# Nanobody substitutions against a bacterial plasmid stabilization protein

The target was a bacterial plasmid stabilization system protein, possibly a single domain of it: MHNIFYTPQAQKDLADIRDFIEKNDPEIAIKVIETIFFYINNLSLFPHIGKQSNSQLWCREIIEPTFRYRIIYEYDGTHVRVVAIFKYKNM

The starting binder was this nanobody, numbered sequentially along its chain: QVQLVESGGGSVQAGGSLRLSCAASGYTDSIYLFGWFRQAPGKEREGVAALYKAVSFTYYADSVKGRFTVSLDNAKNTVYLQMNSLKPEDTALYYCAASVRKDFRLLKSEYYDYWGQGTQVTVSA

Folding the sequences together gives this model.
Amino acid sequence: MHNIFYTPQAQKDLADIRDFIEKNDPEIAIKVIETIFFYINNLSLFPHIGKQSNSQLWCREIIEPTFRYRIIYEYDGTHVRVVAIFKYKNM
Amino acid sequence: QVQLVESGGGSVQAGGSLRLSCAASGYTDSIYLFGWFRQAPGKEREGVAALYKAVSFTYYADSVKGRFTVSLDNAKNTVYLQMNSLKPEDTALYYCAASVRKDFRLLKSEYYDYWGQGTQVTVSA
């Protein structure tokens, strides 16, 4: 299993997601956060499942399929490092 | 094999503060999530606060948000619950719990694998 680390940006992204959603729907906020962590934690066993980023070398991404959050991470063969988490809109 | 021991409970007047501690021992590297739960007499156990160990991400029940703070001292494997502006309705037996599941739920007691024996908090009017 690979250890998973979080950048300061990823930590901020998680807090921002929680705070934004909680204003309108606290029950949804907890489900979103739990779901994001579940998919990130799967990277400890399957760090290669993310698509390789076209715009950032060494970065991969997965999409959390329920709420459609993108999770950007690096994998150097030993460690997984979560870089950013955001909800993709039609752009 | 994780053991959890709570401490810091007691009696306090409304408006006061208490800090609960939960010392974890055993295979603590397996822990994803720490939780604080409480149970008042005649009521079901309810989730109060959770801390995701890997990133120190915290979540609070609405009833305690802004008043309670959960934190972790990784060096001591000890999680804390700082309880401020206490109210009589906070009176309960408080439990520390740990989840070793990747599919954890932040405030759902059935998703926690290890439990302490509890520490009593009594808040008088």

All structures and binding effects described here were predicted by computation rather than measured.

## Round 1: D103E

D103E, in CDR3, was predicted to be tolerated, ranking about level with the starting design, which remained the running best. Glu103 lay against the target's Phe38 just as Asp103 had, so the longer acid apparently did the same job.

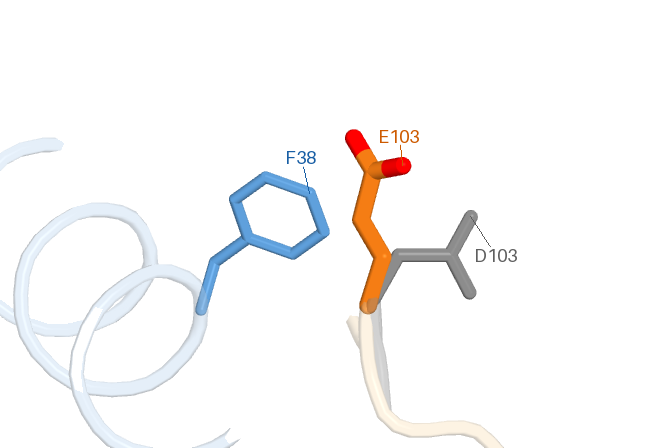
D103E beside target Phe38, with the old side chain in gray, the new one in orange and the target in blue. Each close-up shows one of several predicted models, with close polar atoms joined by dashes; the discussion ignores those that don't recur across predictions.

## Round 2: D103T

D103T ranked worse and was dropped. No reliable binding pose emerged, so the fate of the contact with target Phe38 was unknown. Since glutamate had been accepted, the position may have needed a negative charge or disliked branching near the backbone.

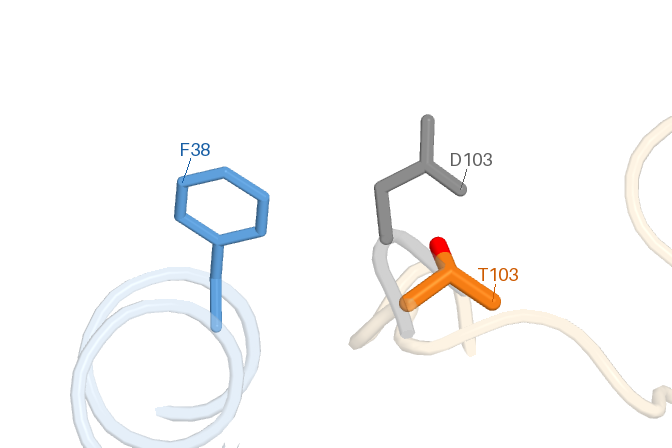
D103T overlaid on the earlier design's pose, with target Phe38.

## Round 3: R105K

R105K, also in CDR3, was predicted to improve binding and became the running best. Arg105 had only rested against the target's helical Glu34, whereas Lys105 also formed a salt bridge with it. Lysine's compact charged tip may have approached the carboxylate more easily. Elsewhere, binder Tyr59 gained a hydrogen bond to target Glu22.

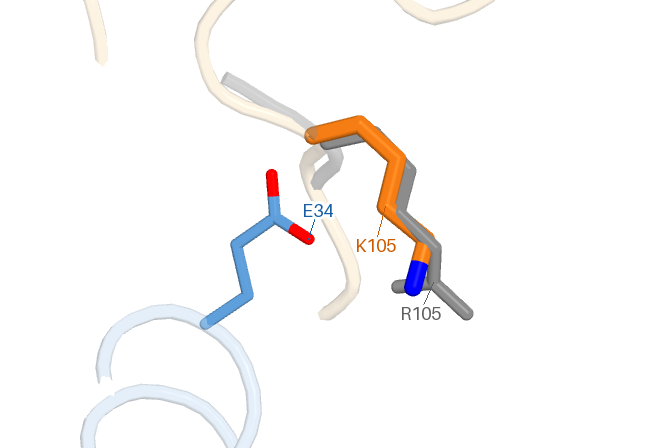
R105K with target Glu34.

## Round 4: Y52F

With Y52F in CDR2, the nanobody was expected to be a weaker binder, so tyrosine stayed. Both rings packed against target Phe37, but phenylalanine lacked the hydroxyl needed to keep the hydrogen bond to target Asn41. That bond was the likely cost.

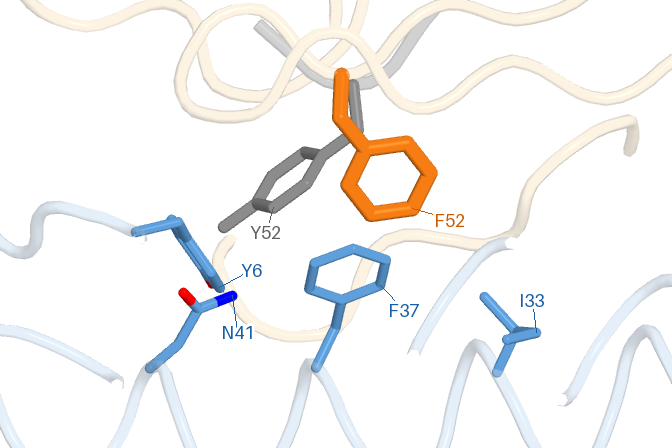
Y52F among target Tyr6, Ile33, Phe37 and Asn41.

## Round 5: F57W

F57W was predicted to be severely damaging and was discarded. In CDR2, Phe57 had touched target Leu14, Arg18, Ile33 and Phe37, a largely hydrophobic patch of helical residues. Trp57 lost Leu14, and binder Val55 came away from target Leu14 and Phe37. The larger ring probably fitted poorly and disturbed its neighbor.

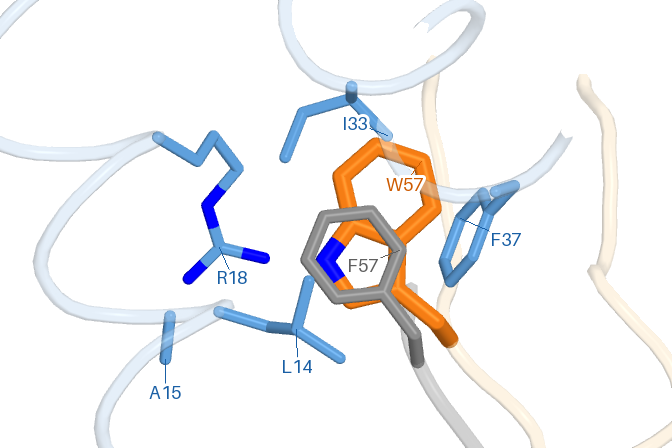
F57W with target Leu14, Ala15, Arg18, Ile33 and Phe37.

## Round 6: K102Q

K102Q, in CDR3, ranked about the same as the running best and did not replace it. Lys102 had packed against target Asn41 and hydrogen-bonded to target Ser44. Gln102 kept the Ser44 bond and met Asn41 through a backbone hydrogen bond instead, suggesting that positive charge was dispensable here.

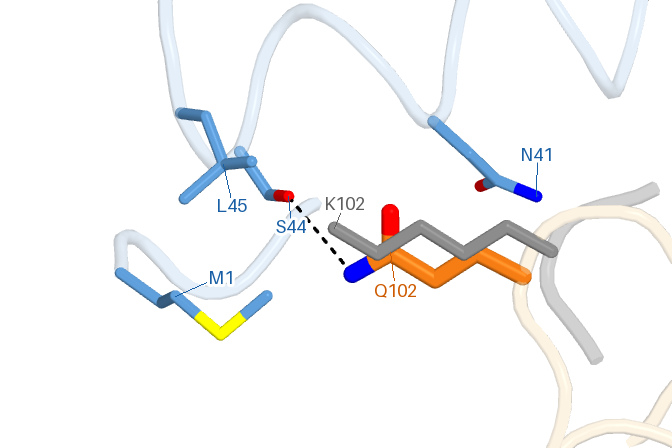
K102Q near target Met1, Asn41, Ser44 and Leu45.

## Round 7: K102R

K102R was predicted to bind about as well as the running best, and lysine was retained. Arg102 preserved lysine's contacts, reached target Met1 and added a backbone hydrogen bond to target Asn41. The extra contacts brought no clear benefit, as though any of these long polar side chains sufficed.

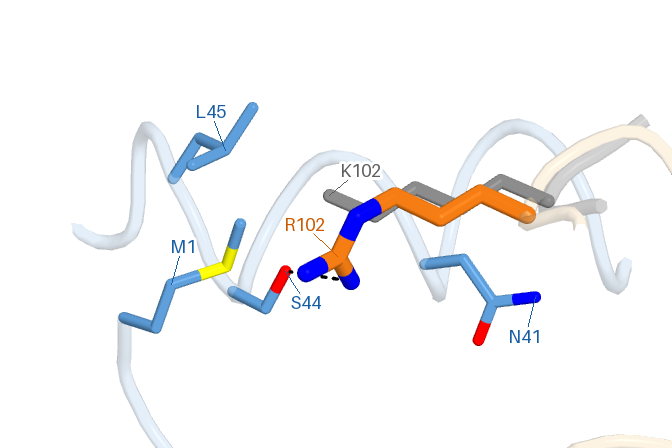
K102R near target Met1, Asn41, Ser44 and Leu45.

## Round 8: L106A

L106A, in CDR3, was predicted to impair binding greatly and was set aside. Alanine kept the backbone hydrogen bond to target Glu34 but lost leucine's packing against target Ile30 and Glu34. Binder Thr58 and Tyr59 also lost their contacts with target Arg18, so the leucine may have helped seat CDR2 as well.

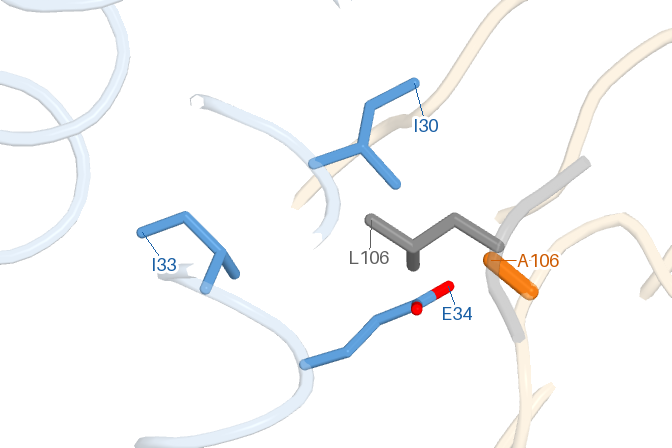
L106A with target Ile30, Ile33 and Glu34.

## Round 9: V55G

V55G ranked far worse, and valine stayed. From CDR2, Val55 had touched the target's strand residue Tyr6 and helical Gln11, Leu14 and Phe37. The glycine variant could not be placed with confidence. Removing the side chain presumably gave up hydrophobic packing and may have loosened the loop.

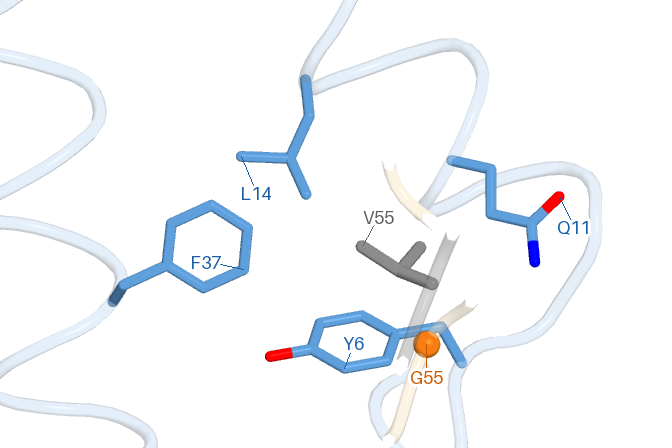
V55G with target Tyr6, Gln11, Leu14 and Phe37.

## Round 10: F104Y

The CDR3 substitution F104Y was predicted to bind worse and was not kept. Tyr104 maintained phenylalanine's packing against target Phe37 and even added a hydrogen bond to target Asn41, so the contacts did not explain the result. Possibly the new bond failed to repay the cost of stripping water from the hydroxyl.

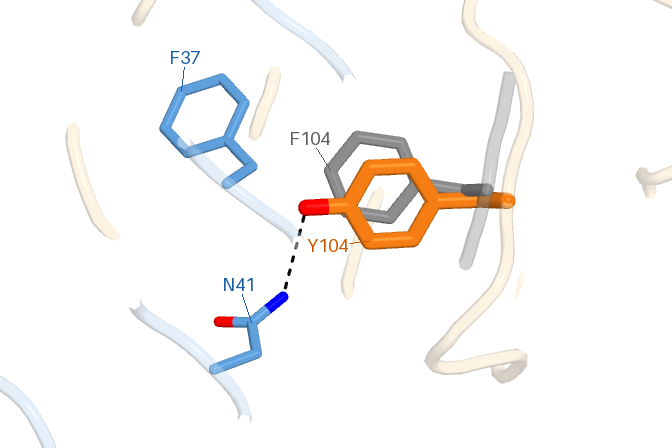
F104Y with target Phe37 and Asn41.

## Round 11: L106F

L106F was predicted to be damaging, leaving the running best unchanged. The nanobody adopted a different pose, in which Phe106 merely grazed target Arg18 and leucine's contacts with target Ile30 and Glu34 were gone. Together with the alanine result, this suggested a site suited to leucine's size and shape.

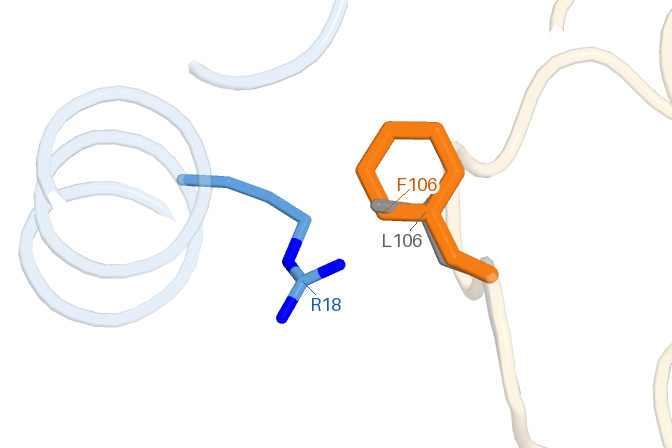
L106F with target Arg18, the old binder overlaid on the new pose.

## Round 12: L107F

L107F, in CDR3, was predicted to be advantageous and joined R105K in the running best. Phe107 packed against target Ile30 as leucine had, perhaps covering it more fully with its broad ring. Binder Tyr59 gained contact with target Ala29, while binder Val55 left target Leu14 and binder Lys102 lost its bond to target Ser44. These mixed shifts offered no single explanation.

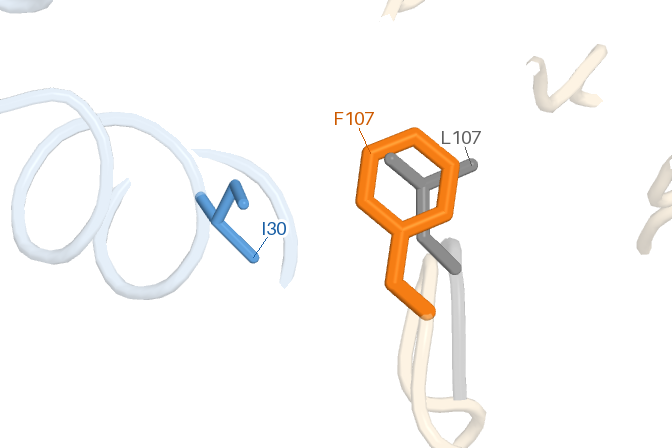
L107F with target Ile30.

## Round 13: F57L

F57L was expected to give a much weaker binder and was rejected. Leu57 touched all of phenylalanine's partners and target Ala15 besides. However, binder Val55 lost target Phe37, and binder Tyr59 lost its hydrogen bonds to target Glu22 and the Pro26 backbone. The flat phenyl ring may have positioned CDR2 in a way leucine could not.

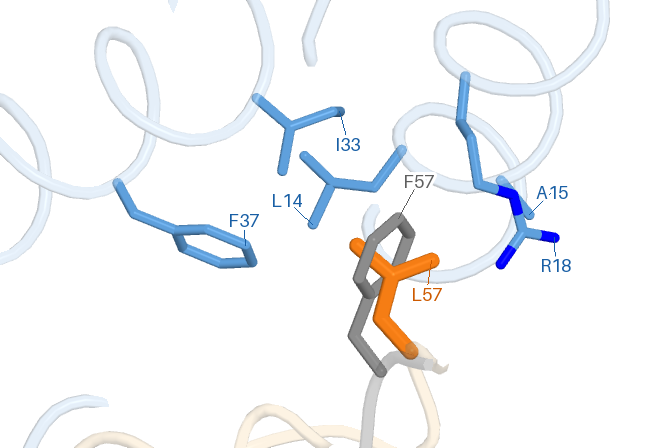
F57L with target Leu14, Ala15, Arg18, Ile33 and Phe37.

## Round 14: K105I

K105I ranked far worse and was not carried forward. Both residues packed against target Glu34, and lysine's salt bridge was no longer seen in the running best. Still, isoleucine removed a positive charge beside an acid, and its branching may have strained the loop. Binder Tyr59 also shifted, losing its hydrogen bonds and its contact with target Ala29.

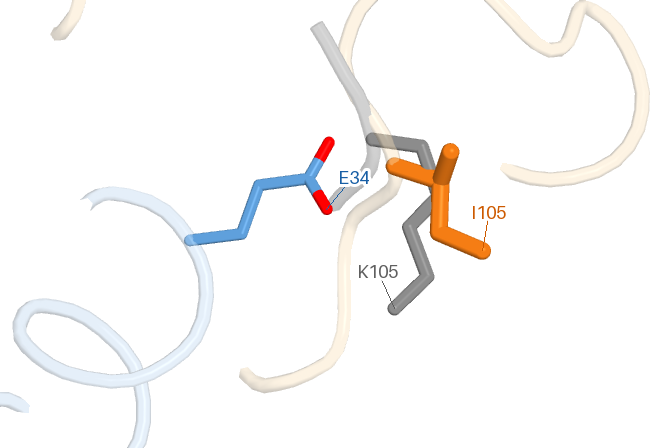
K105I with target Glu34.

## Round 15: F57R

F57R was predicted to bind far worse, so phenylalanine stayed. The modelling did not settle on a trustworthy pose. Arginine would have brought a charge into the hydrophobic patch of target Leu14, Ile33 and Phe37, close to the like-charged Arg18, which plausibly accounted for the result.

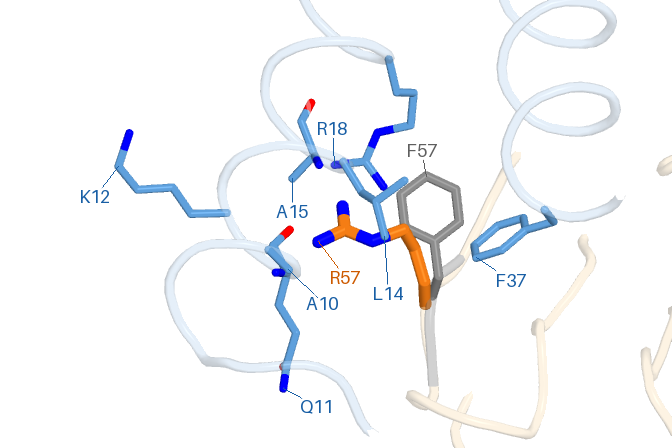
F57R overlaid on the earlier design's pose, with target residues including Leu14, Arg18 and Phe37.

## Round 16: K105M

K105M was predicted to impair binding and was passed over. Met105 packed against target Glu34 like lysine, while binder Tyr32 lost target Asn41 and binder Lys102 regained target Met1 and Ser44. Methionine roughly matches lysine's shape without its charge, which pointed to an electrostatic contribution.

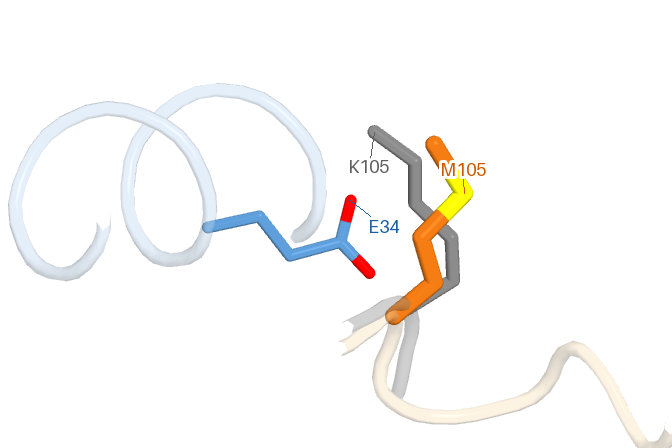
K105M with target Glu34.

## Round 17: K105H

K105H ranked worse, and lysine again remained. His105 kept the packing against target Glu34 and added a hydrogen bond to it. Histidine is shorter, stiffer and mostly neutral, and its bond apparently could not replace lysine's flexible, charged tip.

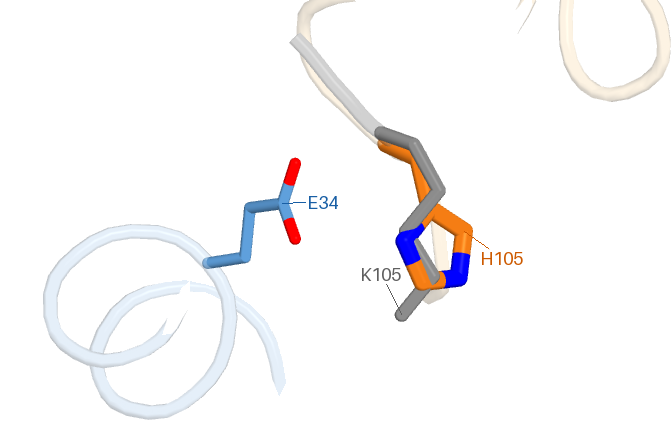
K105H with target Glu34.

## Round 18: F57P

F57P was predicted to be highly damaging and was discarded. Pro57 only brushed target Arg18, leaving phenylalanine's contacts with target Leu14, Ile33 and Phe37 unmade. Binder Tyr59 lost its hold on target Glu22, Pro26 and Ala29. Proline was probably too small for the patch and may also have distorted the backbone.

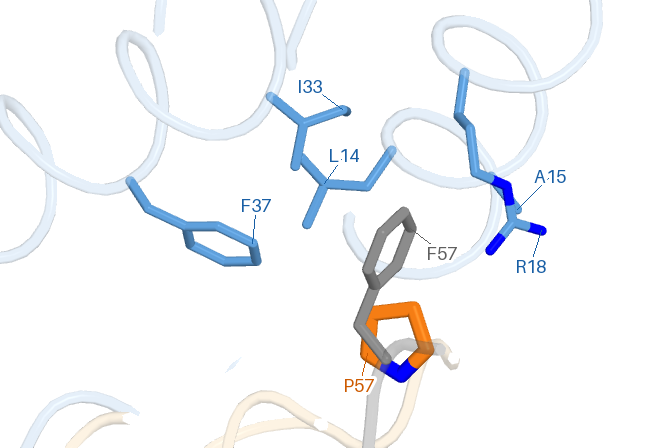
F57P with target Leu14, Ala15, Arg18, Ile33 and Phe37.

## Round 19: V55I

V55I was predicted to bind far better and became the running best. Ile55 touched target Tyr6, Gln11 and Phe37 just as valine had, but its extra carbon probably filled the space more snugly, consistent with the loss seen for glycine. Nearby, binder Tyr52 gained a hydrogen bond to target Tyr6, and binder Phe57 reached target Ala15.

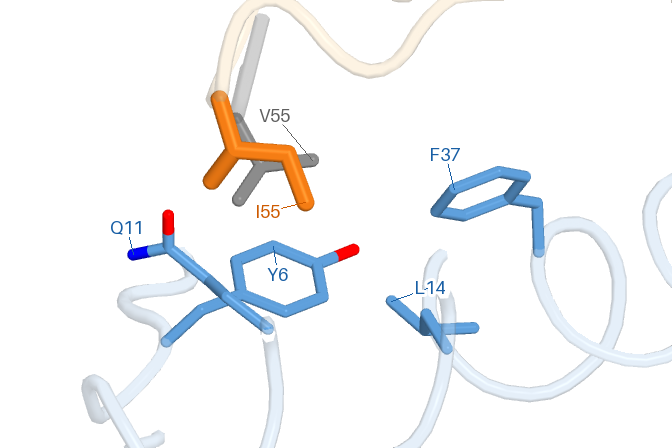
V55I with target Tyr6, Gln11, Leu14 and Phe37.

## The design with V55I/R105K/L107F

The overall best design carried V55I/R105K/L107F, ranked far better than the start and had a confidently predicted interface.

Its sequence was: QVQLVESGGGSVQAGGSLRLSCAASGYTDSIYLFGWFRQAPGKEREGVAALYKAISFTYYADSVKGRFTVSLDNAKNTVYLQMNSLKPEDTALYYCAASVRKDFKLFKSEYYDYWGQGTQVTVSA

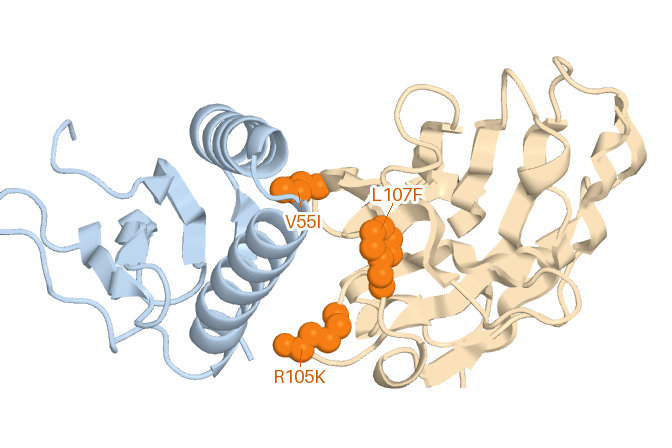
The final complex, with the target in pale blue, the binder in pale orange and the V55I/R105K/L107F side chains as orange spheres.

## What this target wanted from a binder

The predictions favored closely fitted hydrophobic side chains from CDR2 and CDR3 against a mostly helical surface. In CDR2, that meant isoleucine at 55, against target Tyr6, Gln11 and Phe37, and phenylalanine at 57, across target Leu14, Ala15, Arg18, Ile33 and Phe37. In CDR3, it meant phenylalanine at 104 on target Phe37, with leucine at 106 and phenylalanine at 107 on target Ile30.

Among the polar positions, the predictions preferred tyrosine at 52, bonded to target Tyr6 and Asn41, and lysine at 105, beside target Glu34. Position 103 accepted either acid, and 102 accepted lysine, glutamine or arginine. Binder Thr58, Tyr59 and the framework's Lys65 engaged target Arg18 and Glu22, but were never varied.

The predictions argued against every replacement tried for Phe57, and against glycine at 55, alanine or phenylalanine at 106, threonine at 103 and uncharged residues at 105. They also disfavored removing the hydroxyl at 52 or adding one at 104. An extra hydrogen bond did not by itself improve a design's ranking, and the largest predicted gain came from a slightly bigger hydrophobic side chain touching the same partners.